# Reading the interface of a minibinder against a CENP-V/GFA protein

The starting design is a helical minibinder of 78 residues that sits mainly against the loops of a bacterial CENP-V/GFA domain-containing protein.

Target: MMTGGCLCGAVRYEVAADPVYTGHCHCRSCQRSSGAGHSTYVGVPLAALTVRGETRAYAQAGGSGLQALRHFCPACGSQLFGTAEMDPQMATLYAGSLDDPSVIRPDAAINVRSRQPWDRVEGGLPEFEGMPPGA

Starting binder: GVVERMARMSDAELVEAVRPYMKRGTDAVAALLREVAKSDLNGNGRQFMRIYRAMKTVQEQEGLMTPVQIDDLFFPFV

In silico complex, binder last:
């Protein structure tokens, strides 16, 4: 069972499932929301995610108007997880919010067309210029 | 409706079904995706991903819409 939370401790979460997917997203939105060159994401069933404490969300819509929410701690600003209308049964954890992020084994790098030249990640991962075509 | 029909299609049939929407352009595709989002037939996002793969197939075969245009319609980032 994975656990995590924000920097200040006001928000905590538990996940009663193994990751369904993991990877690095280099899109400009992930860069801006994280303040880093990419976001390392961990997909889990939303039903397996239990959150204690208050979060706030920032909503972002794509070209179709479908929304995704980026949930964060309003006290310290830590980004914690995302949810989306296009995949309503999943939550996407930000790996840096995990108590032990070392258990995560990223298996892809996506949206690498936007990767910054200074942002190096471990080699050998499958790379996708944009979003992968799925399973 | 169209969403119900697409949910019953094979992957190959879906490739044929999305082509007219891609020819009409991003507004037509956006409207289709909003209807899928409202439907109980989305199947936990499975139908979105089926449509996405079908559109990528058409894009690779015929060059209708760019990869960036397709990604922007499905994902709230890029």
């Amino acid at each position: 069972m994975m656990t995590g939370g924000c920097l200040c401790g006001a928000v905590r979460y538990e996940v009663a499932a193994d990751p369904v997917y993991t990877g690095h997203c280099h899109c400009r939105s992930c860069q801006r929301s994280s303040g880093a060159g990419h976001s390392t994401y961990v997909g889990v069933p939303l039903a397996a995610l239990t959150v204690r404490g208050e979060t706030r969300a920032y909503a972002q819509a794509g070209g179709s108007g479908l929304q995704a929410l980026r949930h964060f701690c309003p006290a310290c600003g830590s980004q914690l997880f995302g949810t989306a209308e296009m995949d309503p049964q999943m939550a996407t954890l930000y790996a840096g919010s995990l108590d032990d992020p070392s258990v995560i084994r990223p298996d892809a790098a996506i949206n690498v067309r936007s990767r910054q030249p200074w942002d190096r990640v471990e080699g050998g991962l499958p790379e996708f210029e944009g979003m992968p075509p799925g399973a | 409706g169209v969403v119900e029909r697409m949910a019953r299609m094979s992957d190959a049939e879906l490739v044929e079904a999305v082509r007219p929407y891609m020819k009409r352009g991003t507004d037509a595709v956006a409207a289709l995706l909003r209807e899928v989002a409202k439907s109980d037939l989305n199947g936990n996002g499975r139908q979105f991903m089926r449509i996405y793969r079908a559109m990528k197939t058409v894009q690779e075969q015929e060059g209708l819409m760019t990869p960036v245009q397709i990604d922007d319609l499905f994902f709230p980032f890029v």

The binder's third and fifth helices meet the target loop at G63 and S64, and its fourth helix reaches target L66, M86, Q89, M131 and P133. Binder D71 pairs with target R113, while the binder's tail adds mostly nonpolar contacts.

All structures here are modelled, and every outcome is a prediction drawn from them, with nothing measured. Each step makes a change to the reference, the best binder so far, which at first is the starting design.

## Step 1: F75V

Q: F75, in the binder's tail loop, rests against target M86 and M131. What does a smaller valine do here?

A: Predicted binding is about the same, so the reference stays. V75 only grazes target G62, and binder D71 and Y52 lose contacts, but binder R34 and N42 gain others at target L66 and M86, which may compensate.

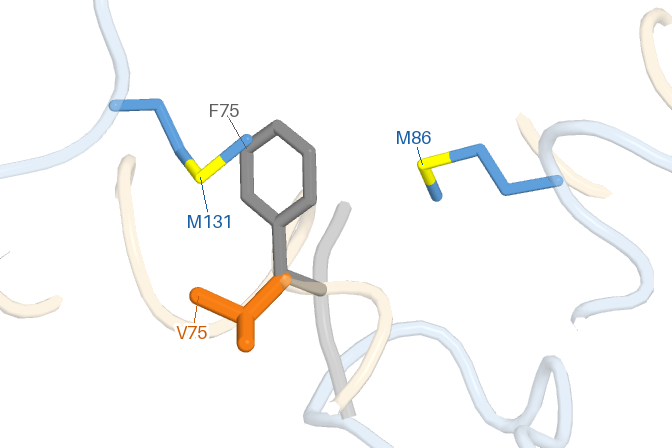
F75V beside target M86 and M131, with the old side chain gray, the new one orange and target residues blue. Only one of the repeated predictions is pictured each time, with dashes for its possible hydrogen bonds; the discussion ignores those that don't recur across predictions.

## Step 2: D71G

Q: D71, in the binder's fifth helix, forms a salt bridge with target R113, touches M131 and hydrogen-bonds to its backbone. How does glycine compare?

A: The variant is predicted to bind worse, and its placement is uncertain. Glycine removes the negative charge and tends to loosen helices, either of which could contribute.

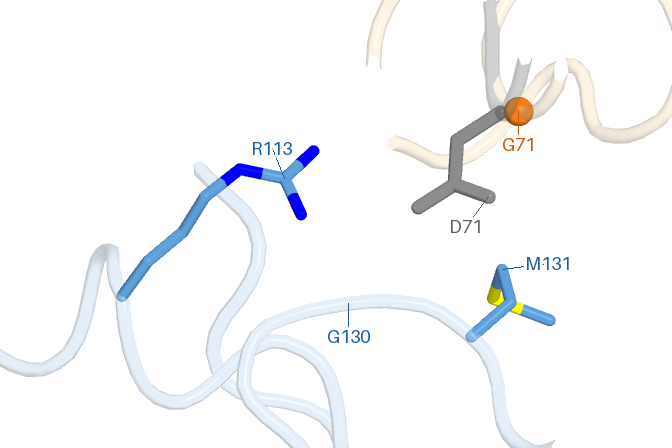
D71G with target R113, G130 and M131.

## Step 3: V78Y

Q: The binder's terminal V78 lightly brushes target C27 and N111. What follows from a larger tyrosine?

A: The modelled interaction holds about steady, and valine stays. Y78 also reaches target R28 and S29, but all its contacts are glancing, probably too light to matter.

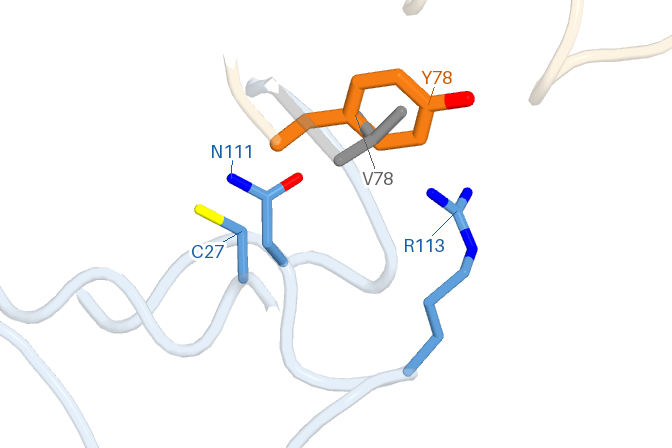
V78Y with target C27, N111 and R113.

## Step 4: L73N

Q: L73, in the binder's fifth helix, lies against target S64 and hydrogen-bonds to it through the binder backbone. What happens with asparagine, similar in size but polar?

A: This change is expected to hurt greatly. No reliable bound arrangement emerges, which suggests that the position needs a nonpolar side chain.

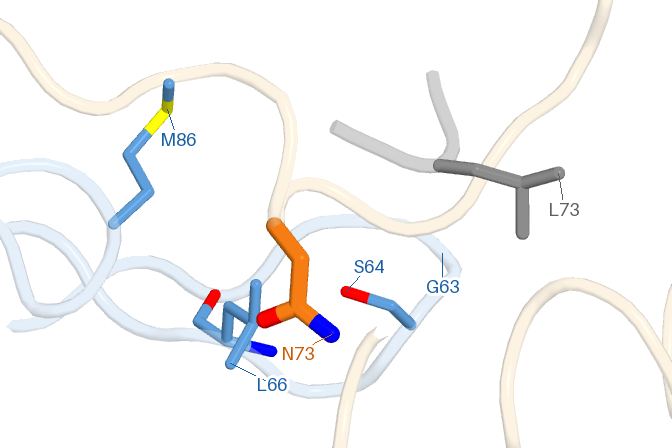
L73N overlaid on the reference pose, with target G63, S64, L66 and M86.

## Step 5: D71F

Q: What if binder D71, the partner of target R113 and M131, becomes phenylalanine?

A: The modelled interaction gets much weaker, and the binder cannot be placed with confidence. The ring can make neither the salt bridge nor the hydrogen bond, and its bulk may add crowding.

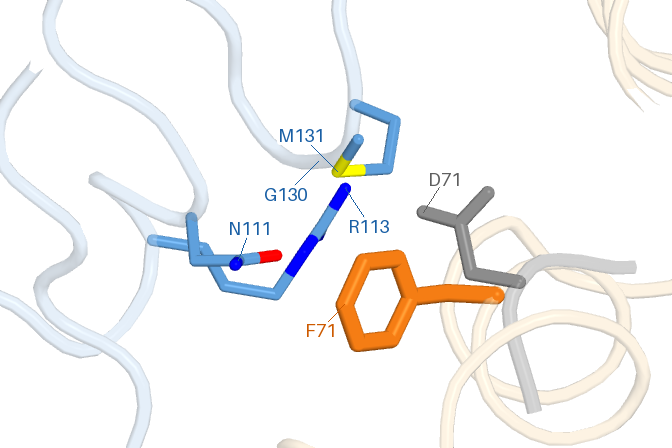
D71F with target N111, R113, G130 and M131.

## Step 6: F74M

Q: F74, in the binder's fifth helix, only skims target M86. How does a flexible methionine fare?

A: Little changes in predicted binding, and the reference stands. M74 skims the same residue, while binder F77 loses its packing against target C27. Another large hydrophobic side chain apparently serves about as well.

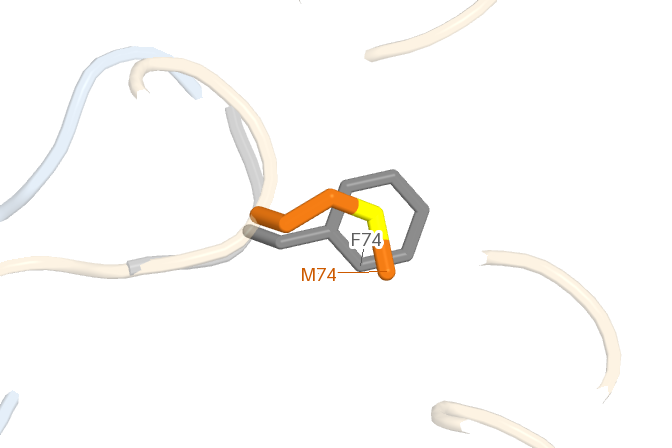
F74M, with no target residue near enough to be drawn.

## Step 7: L73R

Q: Binder L73 sits against target S64. What does a long, positively charged arginine do in its place?

A: It is predicted to bind far worse, with no dependable placement. A likely reason is the cost of burying a charge where leucine fits.

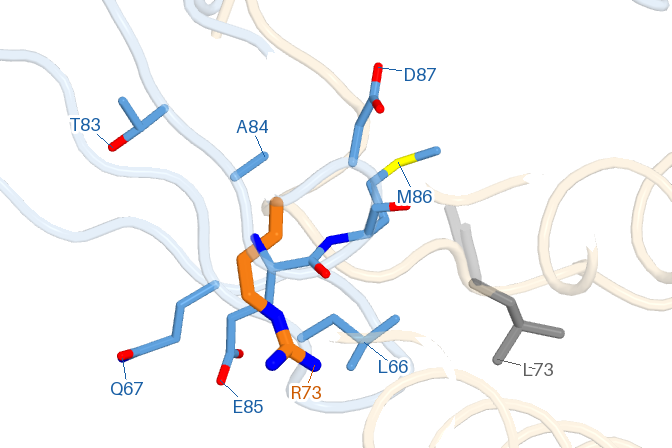
L73R overlaid on the reference pose, with target L66, Q67 and T83 through D87.

## Step 8: A30Y

Q: A30, in the binder's third helix, also meets target S64. What comes of exchanging its methyl group for a tyrosine side chain?

A: The modelled interaction gets far weaker. The pose is too uncertain to read contacts from, but the ring probably lacks room beside the target loop.

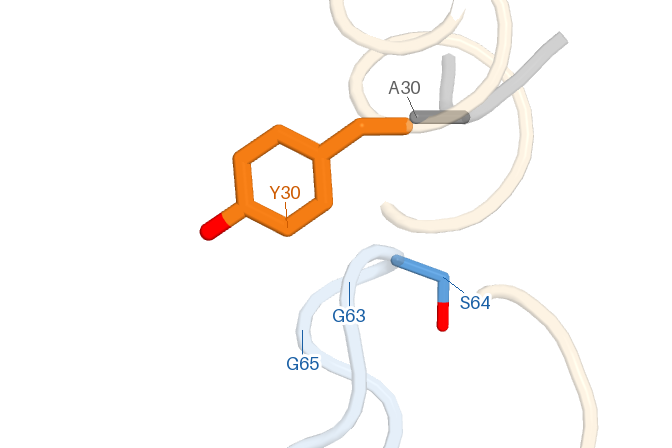
A30Y with target G63, S64 and G65.

## Step 9: F74P

Q: Binder F74 makes only faint contact with target M86. What is the effect of proline?

A: Proline is expected to hurt badly, and the complex is left ill-defined. With no backbone NH, it may distort the helix that presents binder D72 and L73 to the target.

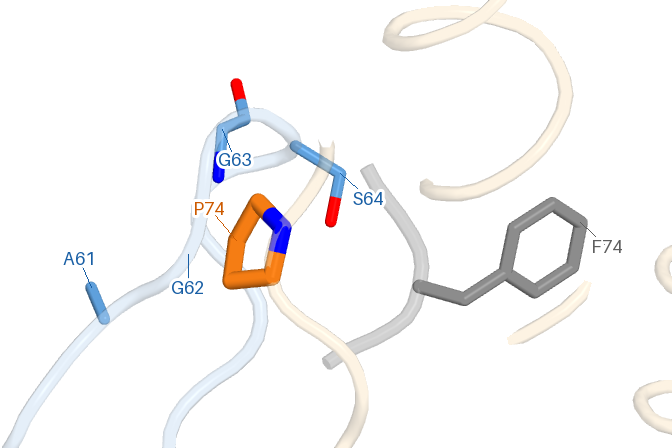
F74P overlaid on the reference pose, with target A61, G62, G63 and S64.

## Step 10: F74D

Q: And if the same binder F74, at the edge of target M86, becomes aspartate?

A: This variant is also predicted to bind far worse and has no trustworthy pose. Since methionine is tolerated, the position plausibly needs hydrophobic bulk, perhaps to support the binder's own fold.

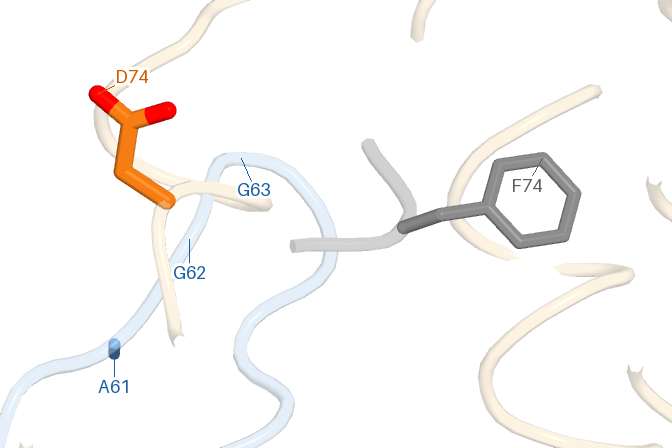
F74D overlaid on the reference pose, with target A61, G62 and G63.

## Step 11: D71M

Q: Binder D71 makes polar contacts with target R113 and M131. How does methionine do there?

A: The modelled interaction gets weaker. M71 lies against target G130 and M131 but makes neither polar contact, and binder F75 and F77 lose packing. A new hydrogen bond from binder D72 to target G63 seems insufficient to compensate.

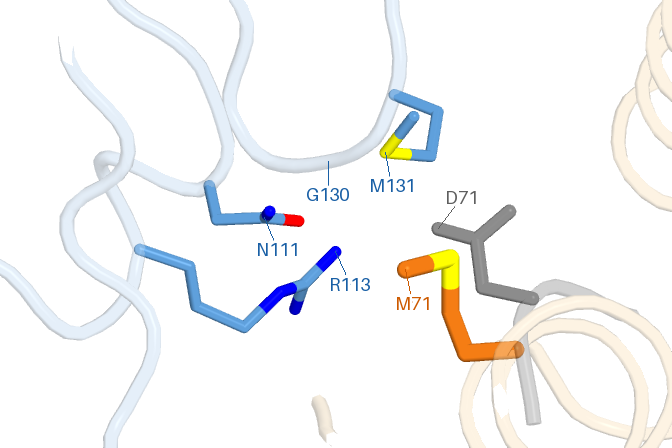
D71M with target N111, R113, G130 and M131.

## Step 12: N44P

Q: N44, at the start of the binder's fourth helix, leans on target Q89. What does proline do here?

A: It is predicted to bind better, and N44P joins the reference. P44 merely brushes target D87 and Q89, so contacts do not explain the gain. Proline often suits a helix's first turn and may steady this one.

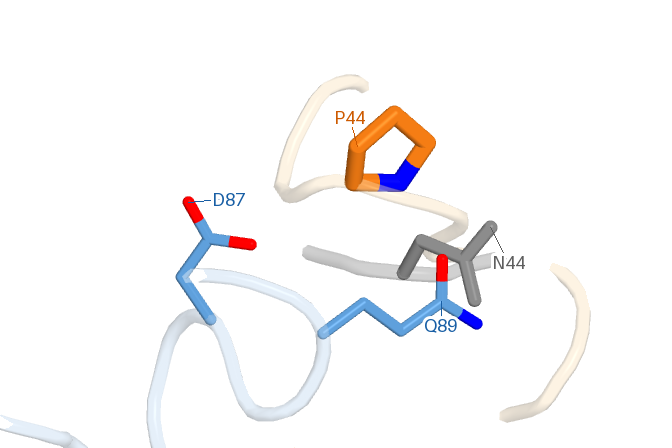
N44P with target D87 and Q89.

## Step 13: L73A

Q: Binder L73 now rests on target G63, with its backbone hydrogen-bonded to S64. What happens when it is shortened to alanine?

A: The change is expected to hurt. A73 still bonds to target S64 through its backbone, but packing against G63 goes, as does that of binder P76 against target M86. Leucine's volume appears to matter.

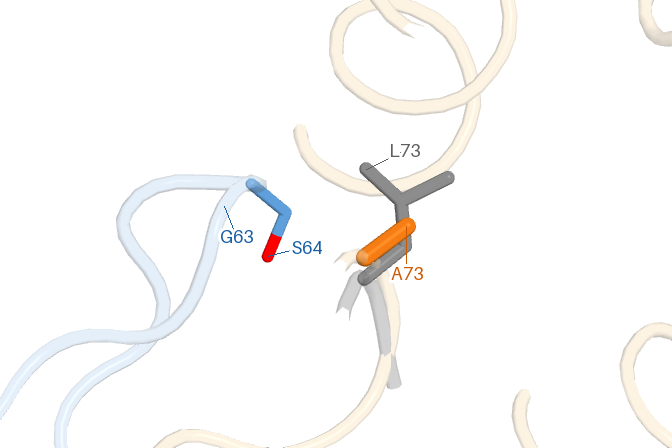
L73A with target G63 and S64.

## Step 14: G43N

Q: G43, in the loop before the binder's fourth helix, grazes target Q89. How does asparagine compare?

A: The modelled interaction gets stronger, and G43N is carried forward with N44P. N43 itself still only grazes Q89, but the backbone of binder N42 now hydrogen-bonds to that residue. Binder P44 and F77 gain target P88 and A68, while binder P76 loses M86. The benefit looks indirect, perhaps through loop shape.

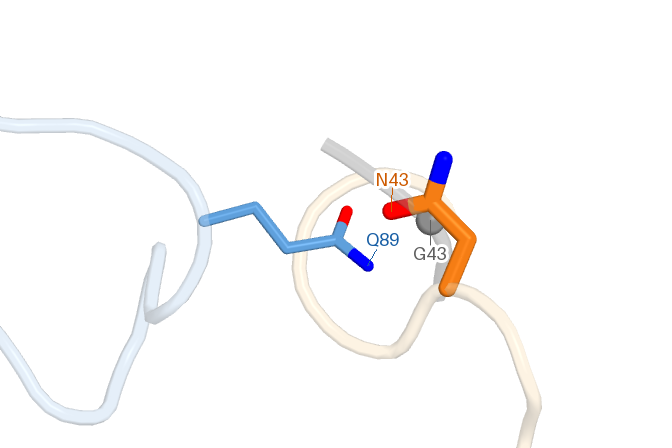
G43N with target Q89.

## Step 15: L73F

Q: Binder L73 contacts both G63 and S64 of the target in this reference. What does a larger hydrophobic residue, phenylalanine, bring?

A: It is predicted to bind worse. F73 keeps both contacts and the backbone bonding to S64, so these offer no explanation. The rigid ring may fit less comfortably than leucine.

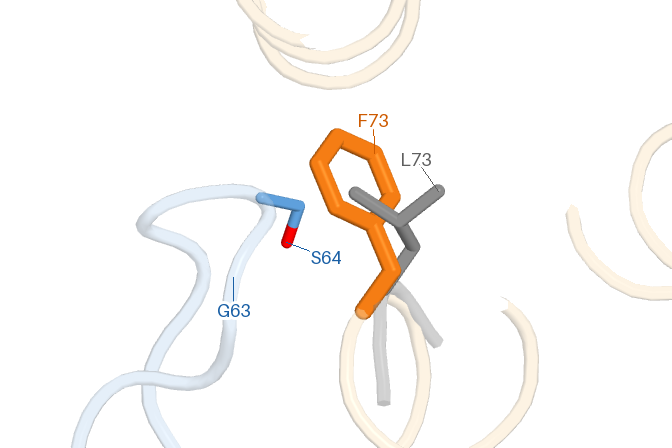
L73F with target G63 and S64.

## Step 16: F77M

Q: F77, in the binder's tail, lies across target S29, Q60, A68 and R70. What if it becomes methionine?

A: Expected binding is roughly unchanged, and phenylalanine stays. M77 has only light contact with target C27, S29 and R70, which suggests that the ring's packing contributes little.

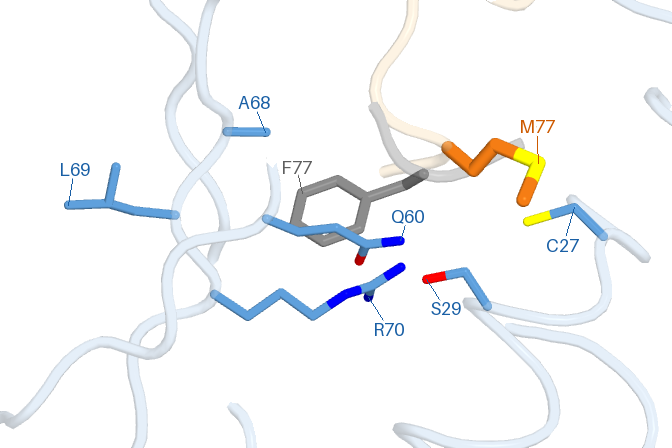
F77M with target C27, S29, Q60, A68, L69 and R70.

## Step 17: D72Q

Q: D72, in the binder's fifth helix, shares a backbone-to-backbone hydrogen bond with target G63. What does glutamine do?

A: The modelled interaction gets weaker. That bond survives, but binder L73 loses its packing against target S64. Aspartate may help to position this stretch of helix.

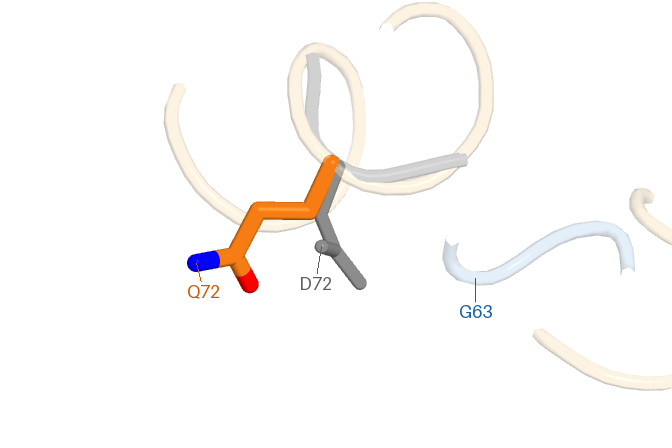
D72Q with target G63.

## Step 18: R34Y

Q: R34, in the binder's third helix, hydrogen-bonds to the backbone of target S64. How does tyrosine fare?

A: Tyrosine is expected to hurt. Y34 just skims target S64 and L66 without that bond, probably because a stiff ring cannot match arginine's flexible reach.

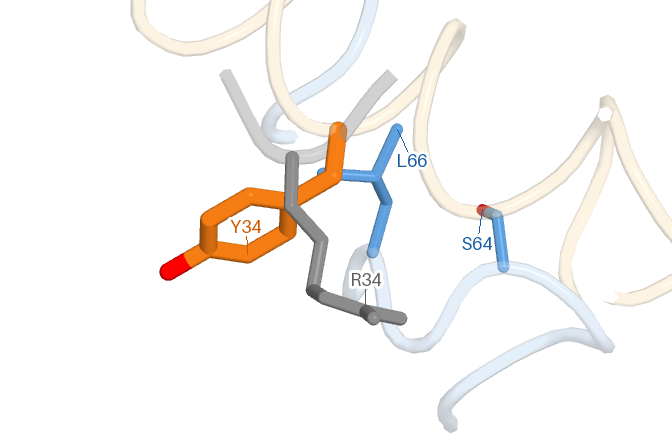
R34Y with target S64 and L66.

## Step 19: F75Q

Q: Binder F75 now rests against target M131. What happens with a polar glutamine?

A: The variant is predicted to bind better and becomes the reference. Q75 hydrogen-bonds to target N111. Binder Y52 and F77 gain packing against target M131, and binder R34 against L66, while binder D71 loses its M131 contacts and L73 its packing against S64. Valine is neutral in the starting design, so the new bond is a likelier cause than smaller size.

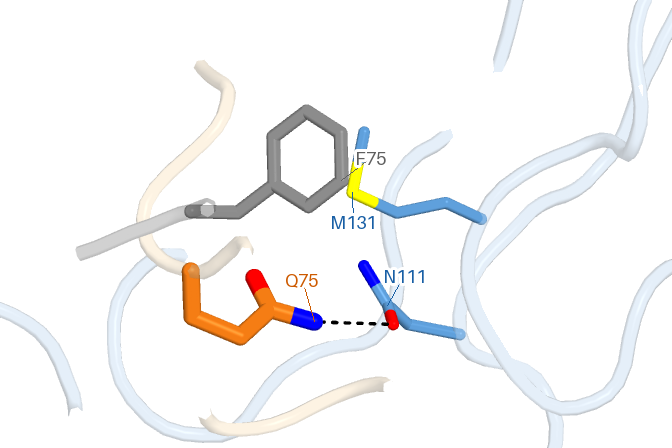
F75Q with target N111 and M131.

## The design with G43N, N44P and F75Q

The best design overall carries these three changes and is predicted to bind far better than the start, with a confidently modelled interface.

Final binder: GVVERMARMSDAELVEAVRPYMKRGTDAVAALLREVAKSDLNNPGRQFMRIYRAMKTVQEQEGLMTPVQIDDLFQPFV

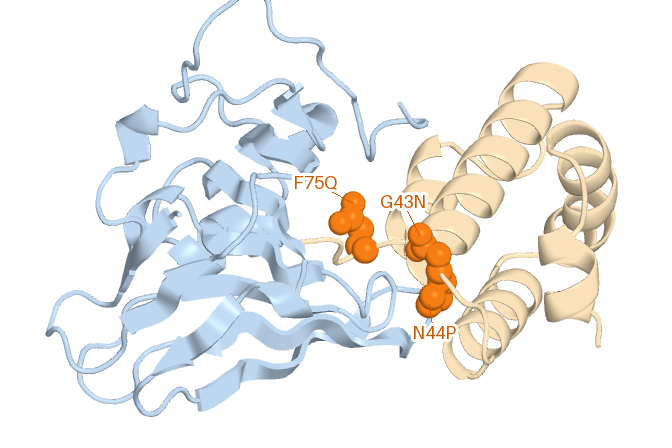
The whole final complex, with the target pale blue, the binder pale orange and the side chains of G43N, N44P and F75Q as orange spheres.

## What this target wants from a binder

The predictions favor a close fit around target G63 and S64. On the binder, that means a small alanine at 30, a hydrogen-bonding arginine at 34, aspartate at 72 and leucine at 73, which outperforms smaller, aromatic, polar and charged replacements.

They also favor aspartate at binder position 71 facing target R113, glutamine at 75 facing target N111, and a large hydrophobic residue at 74, which finally lies against target M86 and M131. Binder N43 and P44 are preferred near target P88 and Q89, possibly for their effect on backbone shape. Binder positions 77 and 78 tolerate the changes tried.

The binder changes expected to hurt most, and so to avoid, are an aromatic ring at 30 or 71, a polar or charged residue at 73, and proline or aspartate at 74.